Engineer: What surface does this nanobody cover on its target, the urease accessory protein UreF from Bacillales?

Target: MMSFLQVAQLVDSAFPTGAFSHSFGLETYVQEERIRTIPDFLTWMEGYIQGTVAPIEGAGVYWSAIWVPAYLQQSRQQSEKQEQEKIKSKLLDLSRRMTGTRLARESREGASKIGKRYLHTVQAVYPESLLGDYAAWIKHERGDANAAIVHGWICAFLQLTPHMAVLSFLYQTVNSMLQNLIRMWSLGQTDGQKIMTALFPLLEREAAAITAEPLLPSQMYTANVMQEIAAMRHESLYSRLFMS

Starting nanobody: QVQLVESGGGLVQAGDSLRLSCAASGRLSRMNALAWFRQAPGKEREFVAAILNYRDITYYADSVRGRFTISKDNAKNTVNLRMNSLKSEDTAIYYCAAIRVRWDLDSDYLDIEFYWGQGTQVTVSS

Analyst: A mostly helical patch, centred on the target's Tyr221 to Ala230 and flanked by a loop and neighbouring helices. Numbering is sequential along each chain, with no antibody scheme. All structures and effects on binding here are computed, and none is measured.

Engineer: Each mutant is compared with the working design, the best so far. Which way do R55G, L105K and I112P together move binding?

Analyst: Sharply downward, by prediction, with no reliable placement of the binder. The starting design's Arg55 forms a salt bridge with the target's Glu206, Leu105 lies against its Arg96 and Arg97, and Ile112 against its Val225 and Leu241. Lysine beside arginines could be repelled, but no single substitution can be blamed.

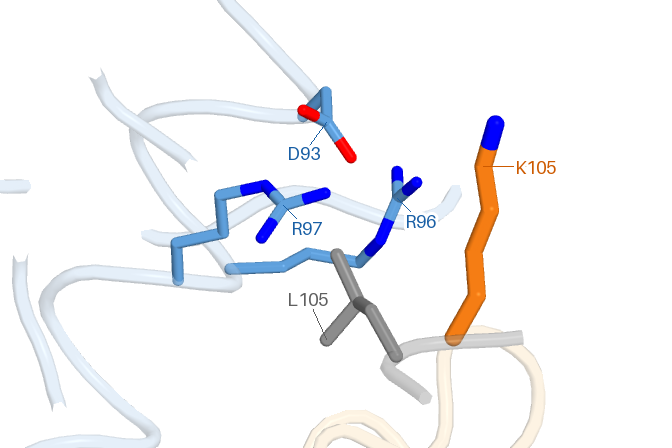
L105K near the target's Asp93, Arg96 and Arg97, with the old side chain gray, the new one orange and target residues blue. Dashes in these pictures mark polar contacts in a single prediction; the discussion ignores those that don't recur across predictions.

Engineer: Is Y59D, in CDR2, favourable or unfavourable?

Analyst: Neither; it looks neutral in the prediction. Tyrosine hydrogen-bonds to the backbone of the target's Gly51 and Ala223 and rests against Met226 and Gln227. Aspartate keeps only Met226, but the binder shifts and gains hydrophobic contacts elsewhere, which may compensate. Tyr59 stays.

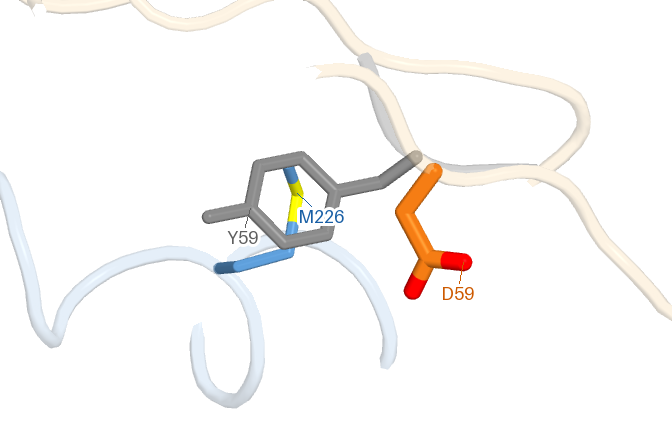
Y59D beside the target's Met226, with the old binder laid onto the new pose.

Engineer: Does I112V, in CDR3, weaken or strengthen the association?

Analyst: It is predicted to do neither. The shorter valine loses the target's Leu241 and only grazes Val225, so full contact here seems dispensable. Ile112 stays.

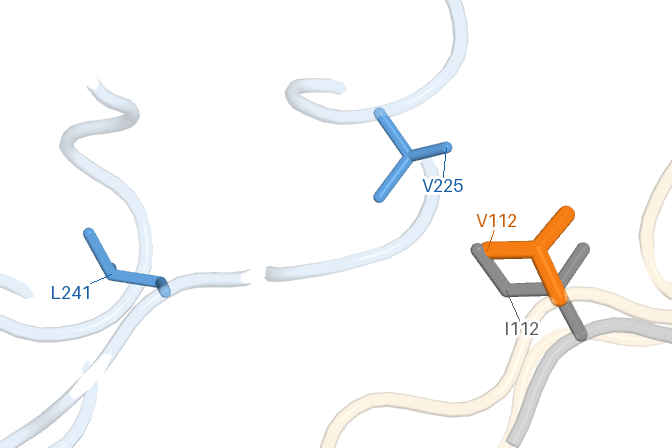
I112V with the target's Val225 and Leu241.

Engineer: How does binding shift with Y59A?

Analyst: The prediction shifts far downward, and no dependable binding arrangement emerges. Alanine lacks the ring and hydroxyl that engage the target's Gly51, Ala223 and Met226. The contacts leave unclear why aspartate finds an alternative fit and alanine does not.

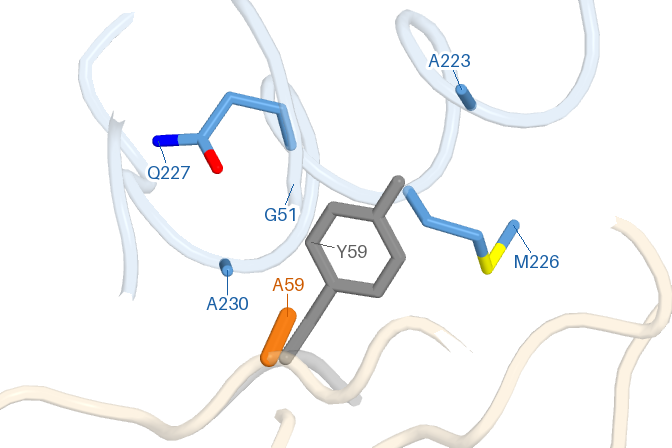
Y59A laid onto the earlier pose, near the target's Gly51, Ala223, Met226, Gln227 and Ala230.

Engineer: With Y54F, Y59F and V101I, does the mutant bind more tightly or more loosely?

Analyst: Much more tightly, as modelled, and it becomes the working design. In CDR3, Ile101 extends valine's contact with the target's Tyr221 to Val225 and Met226. Phe59 keeps the ring contacts without the hydrogen bonds. Phe54 gives up tyrosine's bonds to the target's Glu213 and Leu215 backbone and brushes Gln219, while the binder's Arg55 switches its salt bridge from Glu206 to Glu213. Better hydrophobic coverage or that rearrangement could be responsible; this mutant cannot separate them.

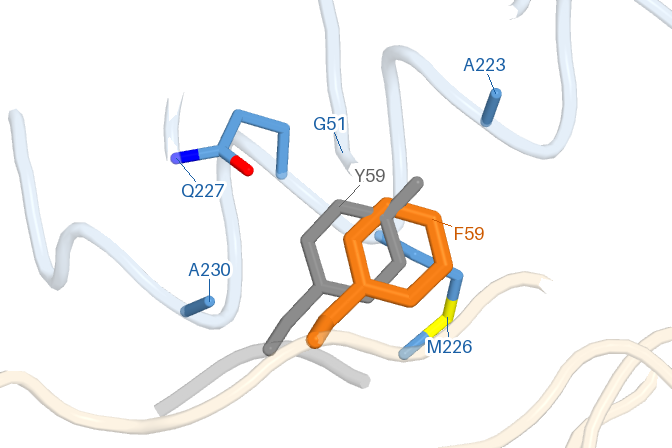
Y59F among the target's Gly51, Ala223, Met226, Gln227 and Ala230.

Engineer: In what direction, if any, does N53T move binding?

Analyst: Upward, in the prediction, so Thr53 joins the working design. Neither residue touches the target consistently, so contacts do not explain the gain. The branched threonine might steady CDR2.

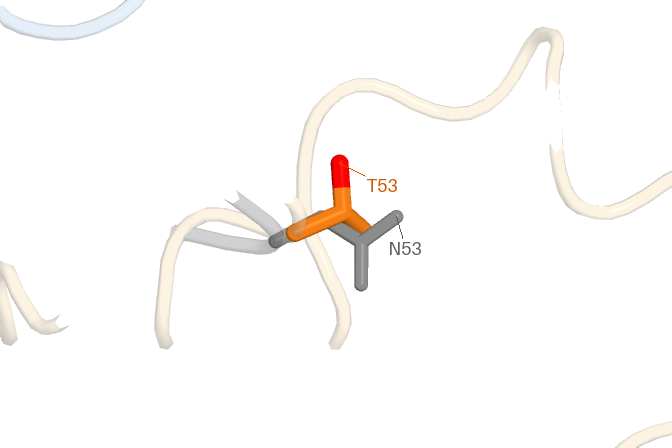
N53T, with no target residue close enough to be drawn.

Engineer: Is W103Y favourable for binding?

Analyst: It is predicted to be unfavourable. Tyrosine keeps this CDR3 tryptophan's contacts with the target's Gly100 and Tyr221 and adds Thr101, but the binder's Asp106 loses its salt bridge to the target's Arg142. The broader indole may cover this surface better.

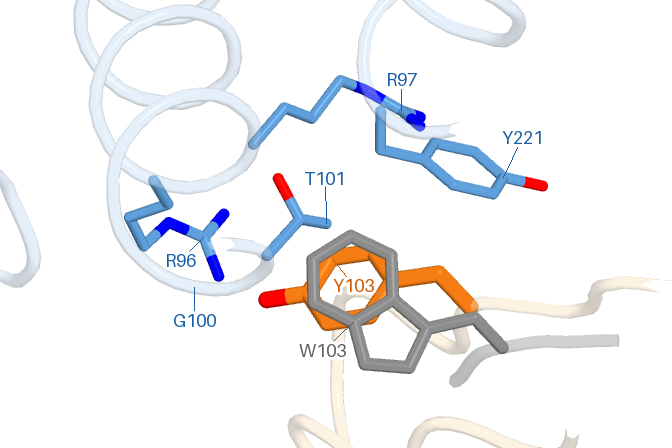
W103Y with the target's Arg96, Arg97, Gly100, Thr101 and Tyr221.

Engineer: Does F54W strengthen or weaken the association?

Analyst: It weakens it greatly, in the model. In the current working design, Phe54 nestles against the target's Leu215, Gln219 and Thr222. Tryptophan meets the same residues, so the contacts give no explanation, though its bulk may fit poorly.

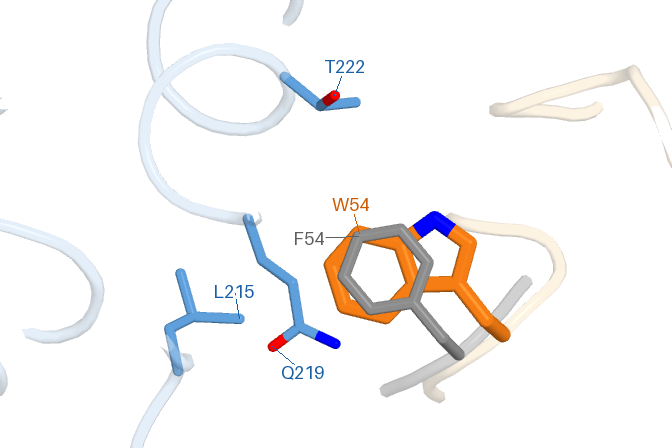
F54W against the target's Leu215, Gln219 and Thr222.

Engineer: Does binding shift with I57V?

Analyst: Predicted binding shifts downward. This CDR2 isoleucine spans the target's Pro55 and Leu215, whereas valine reaches only Pro55. The extra carbon probably helps bridge the two, and a new contact between the binder's Phe37 and the target's Tyr238 does not make up for it.

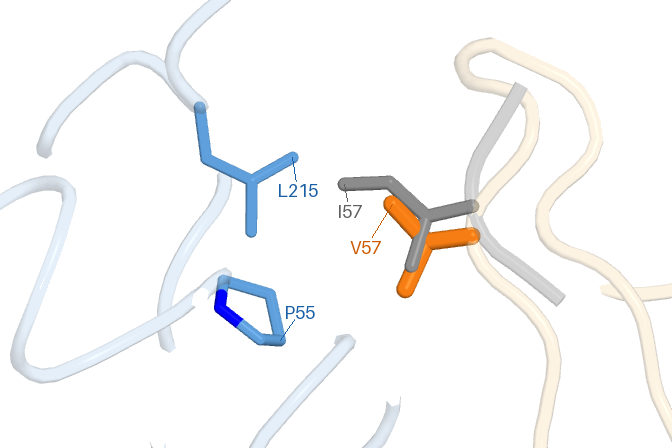
I57V with the target's Pro55 and Leu215.

Engineer: Tighter or looser with R55K, I101S and L105I?

Analyst: Far looser, by prediction. Lys55 keeps the salt bridge to the target's Glu213 but loses arginine's hydrogen bond to the Pro214 backbone. Ile105 retains leucine's contacts. Small, polar Ser101 loses a backbone hydrogen bond to the target's Tyr221 and leaves Val225 and Met226. That looks costly, though it is not tested alone.

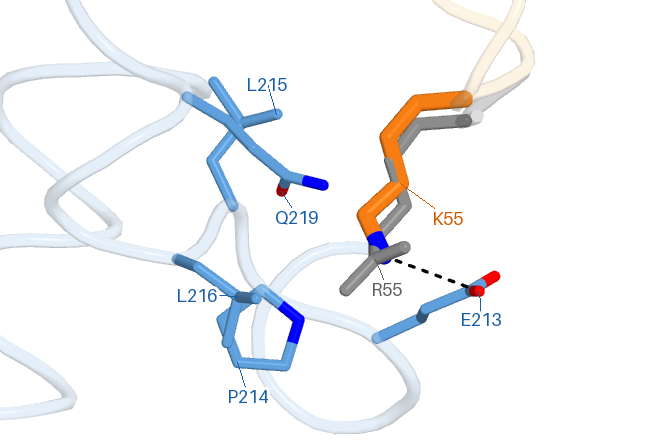
R55K near the target's Glu213, Pro214, Leu215, Leu216 and Gln219.

Engineer: Which way does L52T move binding?

Analyst: Downward, as computed. Leucine lightly touches the target's Leu215, Thr222 and Met226; threonine grazes only Thr222. The binder's Asn32 gains a hydrogen bond to Thr222, but its Arg55 loses the Glu213 salt bridge and Pro214 hydrogen bond. Leucine may help position CDR2.

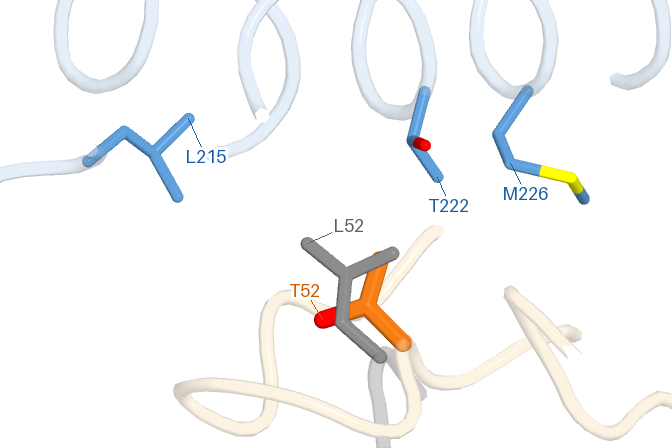
L52T with the target's Leu215, Thr222 and Met226.

Engineer: Are F54I, I57V and L105P together favourable or unfavourable?

Analyst: Strongly unfavourable, in the prediction. Ile54 keeps only the target's Gln219, Val57 holds Leu215 but loses Pro55, and Pro105 leaves Arg96 and Arg97. Hydrophobic contact thins at each site. I57V is already predicted to hurt alone, but the shares here are unknown.

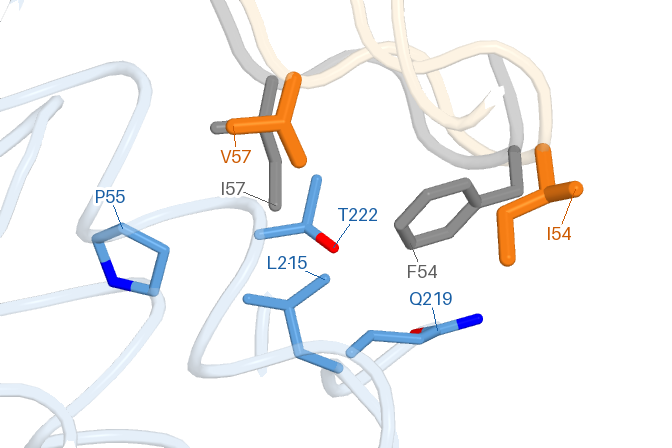
F54I and I57V with the target's Pro55, Leu215, Gln219 and Thr222.

Engineer: What does D106M, in CDR3, do to the association?

Analyst: It is predicted to weaken it. Aspartate pairs with the target's Arg142, which uncharged methionine merely skims, and the binder's Phe54 loses the target's Leu215. Either loss could contribute.

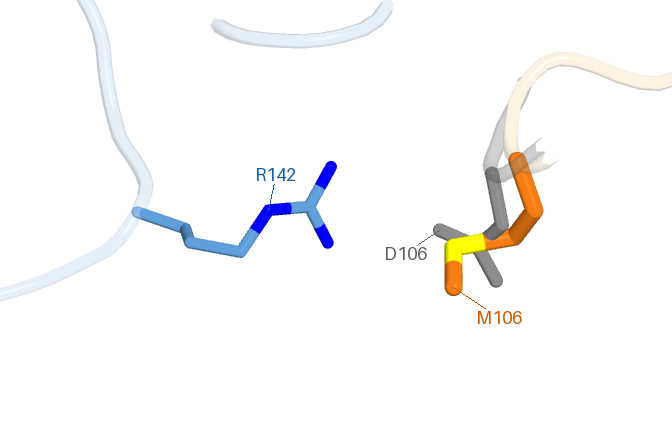
D106M beside the target's Arg142.

Engineer: How does binding shift, if at all, with F54L?

Analyst: Steeply downward, as modelled. Leucine loses the target's Leu215 and Thr222 and scarcely reaches Gln219, and the binder's Ile101 loses its backbone bond to Tyr221. Taken with the tryptophan result, this suggests the site suits a flat ring of phenylalanine's size.

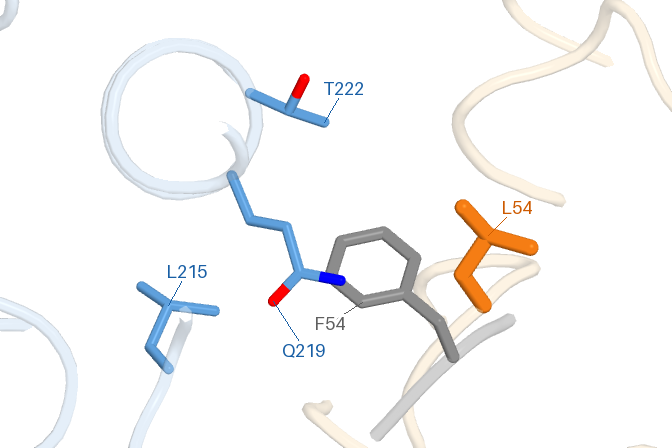
F54L with the target's Leu215, Gln219 and Thr222.

Engineer: Does F59Y bind more tightly or more loosely than the working design?

Analyst: More tightly, by prediction, and it is carried forward. The restored hydroxyl hydrogen-bonds to the backbone of the target's Gly51 and Ala223, while the ring stays against Met226 and Gln227. Those bonds plausibly explain the gain, which comes despite losing the salt bridge from the binder's Asp106 to Arg142. The earlier triple substitution therefore probably gained in spite of Y59F.

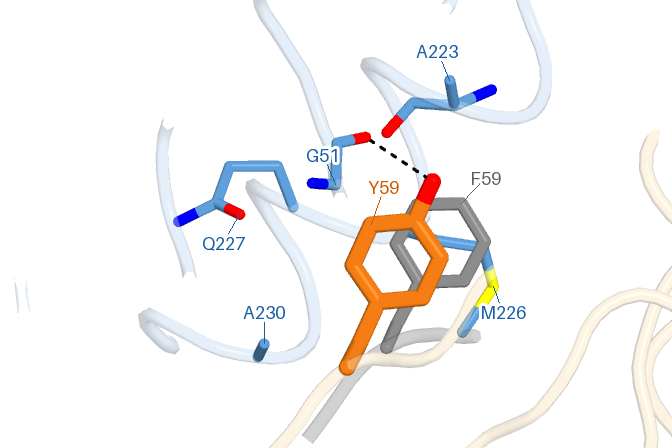
F59Y among the target's Gly51, Ala223, Met226, Gln227 and Ala230.

Engineer: In what direction does I101M move binding?

Analyst: Predicted binding stays put. Methionine keeps the backbone bond to the target's Tyr221 and the contacts with Tyr221, Thr222, Val225 and Met226. Either sizeable hydrophobic side chain seems to serve, and Ile101 stays.

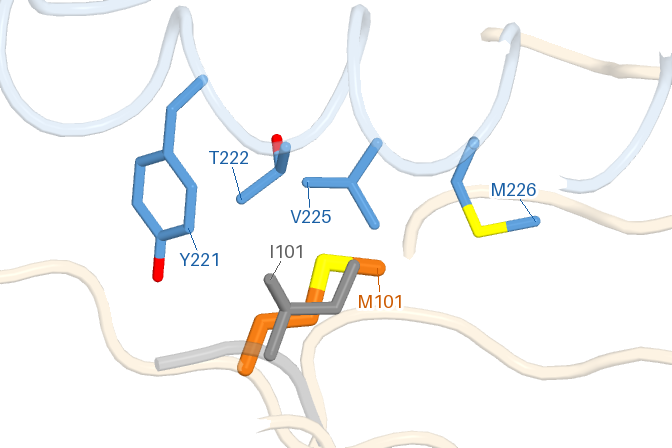
I101M against the target's Tyr221, Thr222, Val225 and Met226.

Engineer: Which design is best overall?

Analyst: The one carrying N53T, Y54F and V101I, with its original Tyr59 restored. It is predicted to bind far better than the start, with a confidently modelled interface.

Final nanobody: QVQLVESGGGLVQAGDSLRLSCAASGRLSRMNALAWFRQAPGKEREFVAAILTFRDITYYADSVRGRFTISKDNAKNTVNLRMNSLKSEDTAIYYCAAIRIRWDLDSDYLDIEFYWGQGTQVTVSS

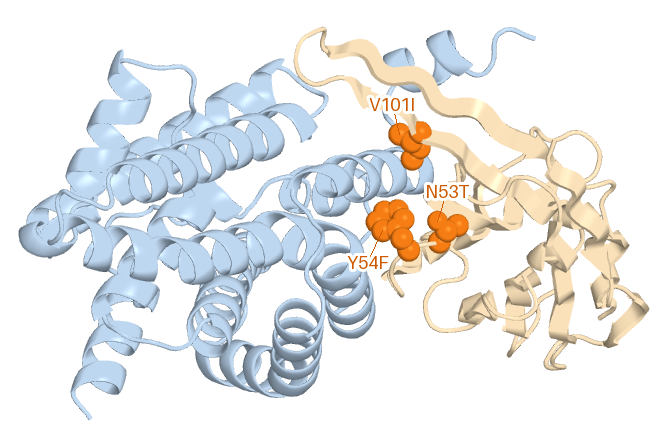
The final complex, with the target pale blue, the binder pale orange and side chains that differ from the start as orange spheres.

Engineer: What does this target want from a binder?

Analyst: The predictions favour hydrophobic coverage of the target's Tyr221 to Met226, edged by polar bonds. On the binder, that means isoleucine or methionine at 101, and tyrosine at 59 to reach the Gly51 and Ala223 backbone. Near the target's Leu215, they favour Phe54, Ile57 and Leu52, with Arg55 engaging Glu213 in the best design. Thr53 helps without steady contact, tryptophan beats tyrosine at 103, and aspartate beats methionine at 106, although its salt bridge is not always present. Position 112 tolerates valine.

They disfavour tryptophan or leucine at 54, alanine at 59, and shorter side chains at 52 and 57. Serine at 101 and proline at 105 or 112 appear only in combinations that fare poorly, so they remain suspects rather than established causes.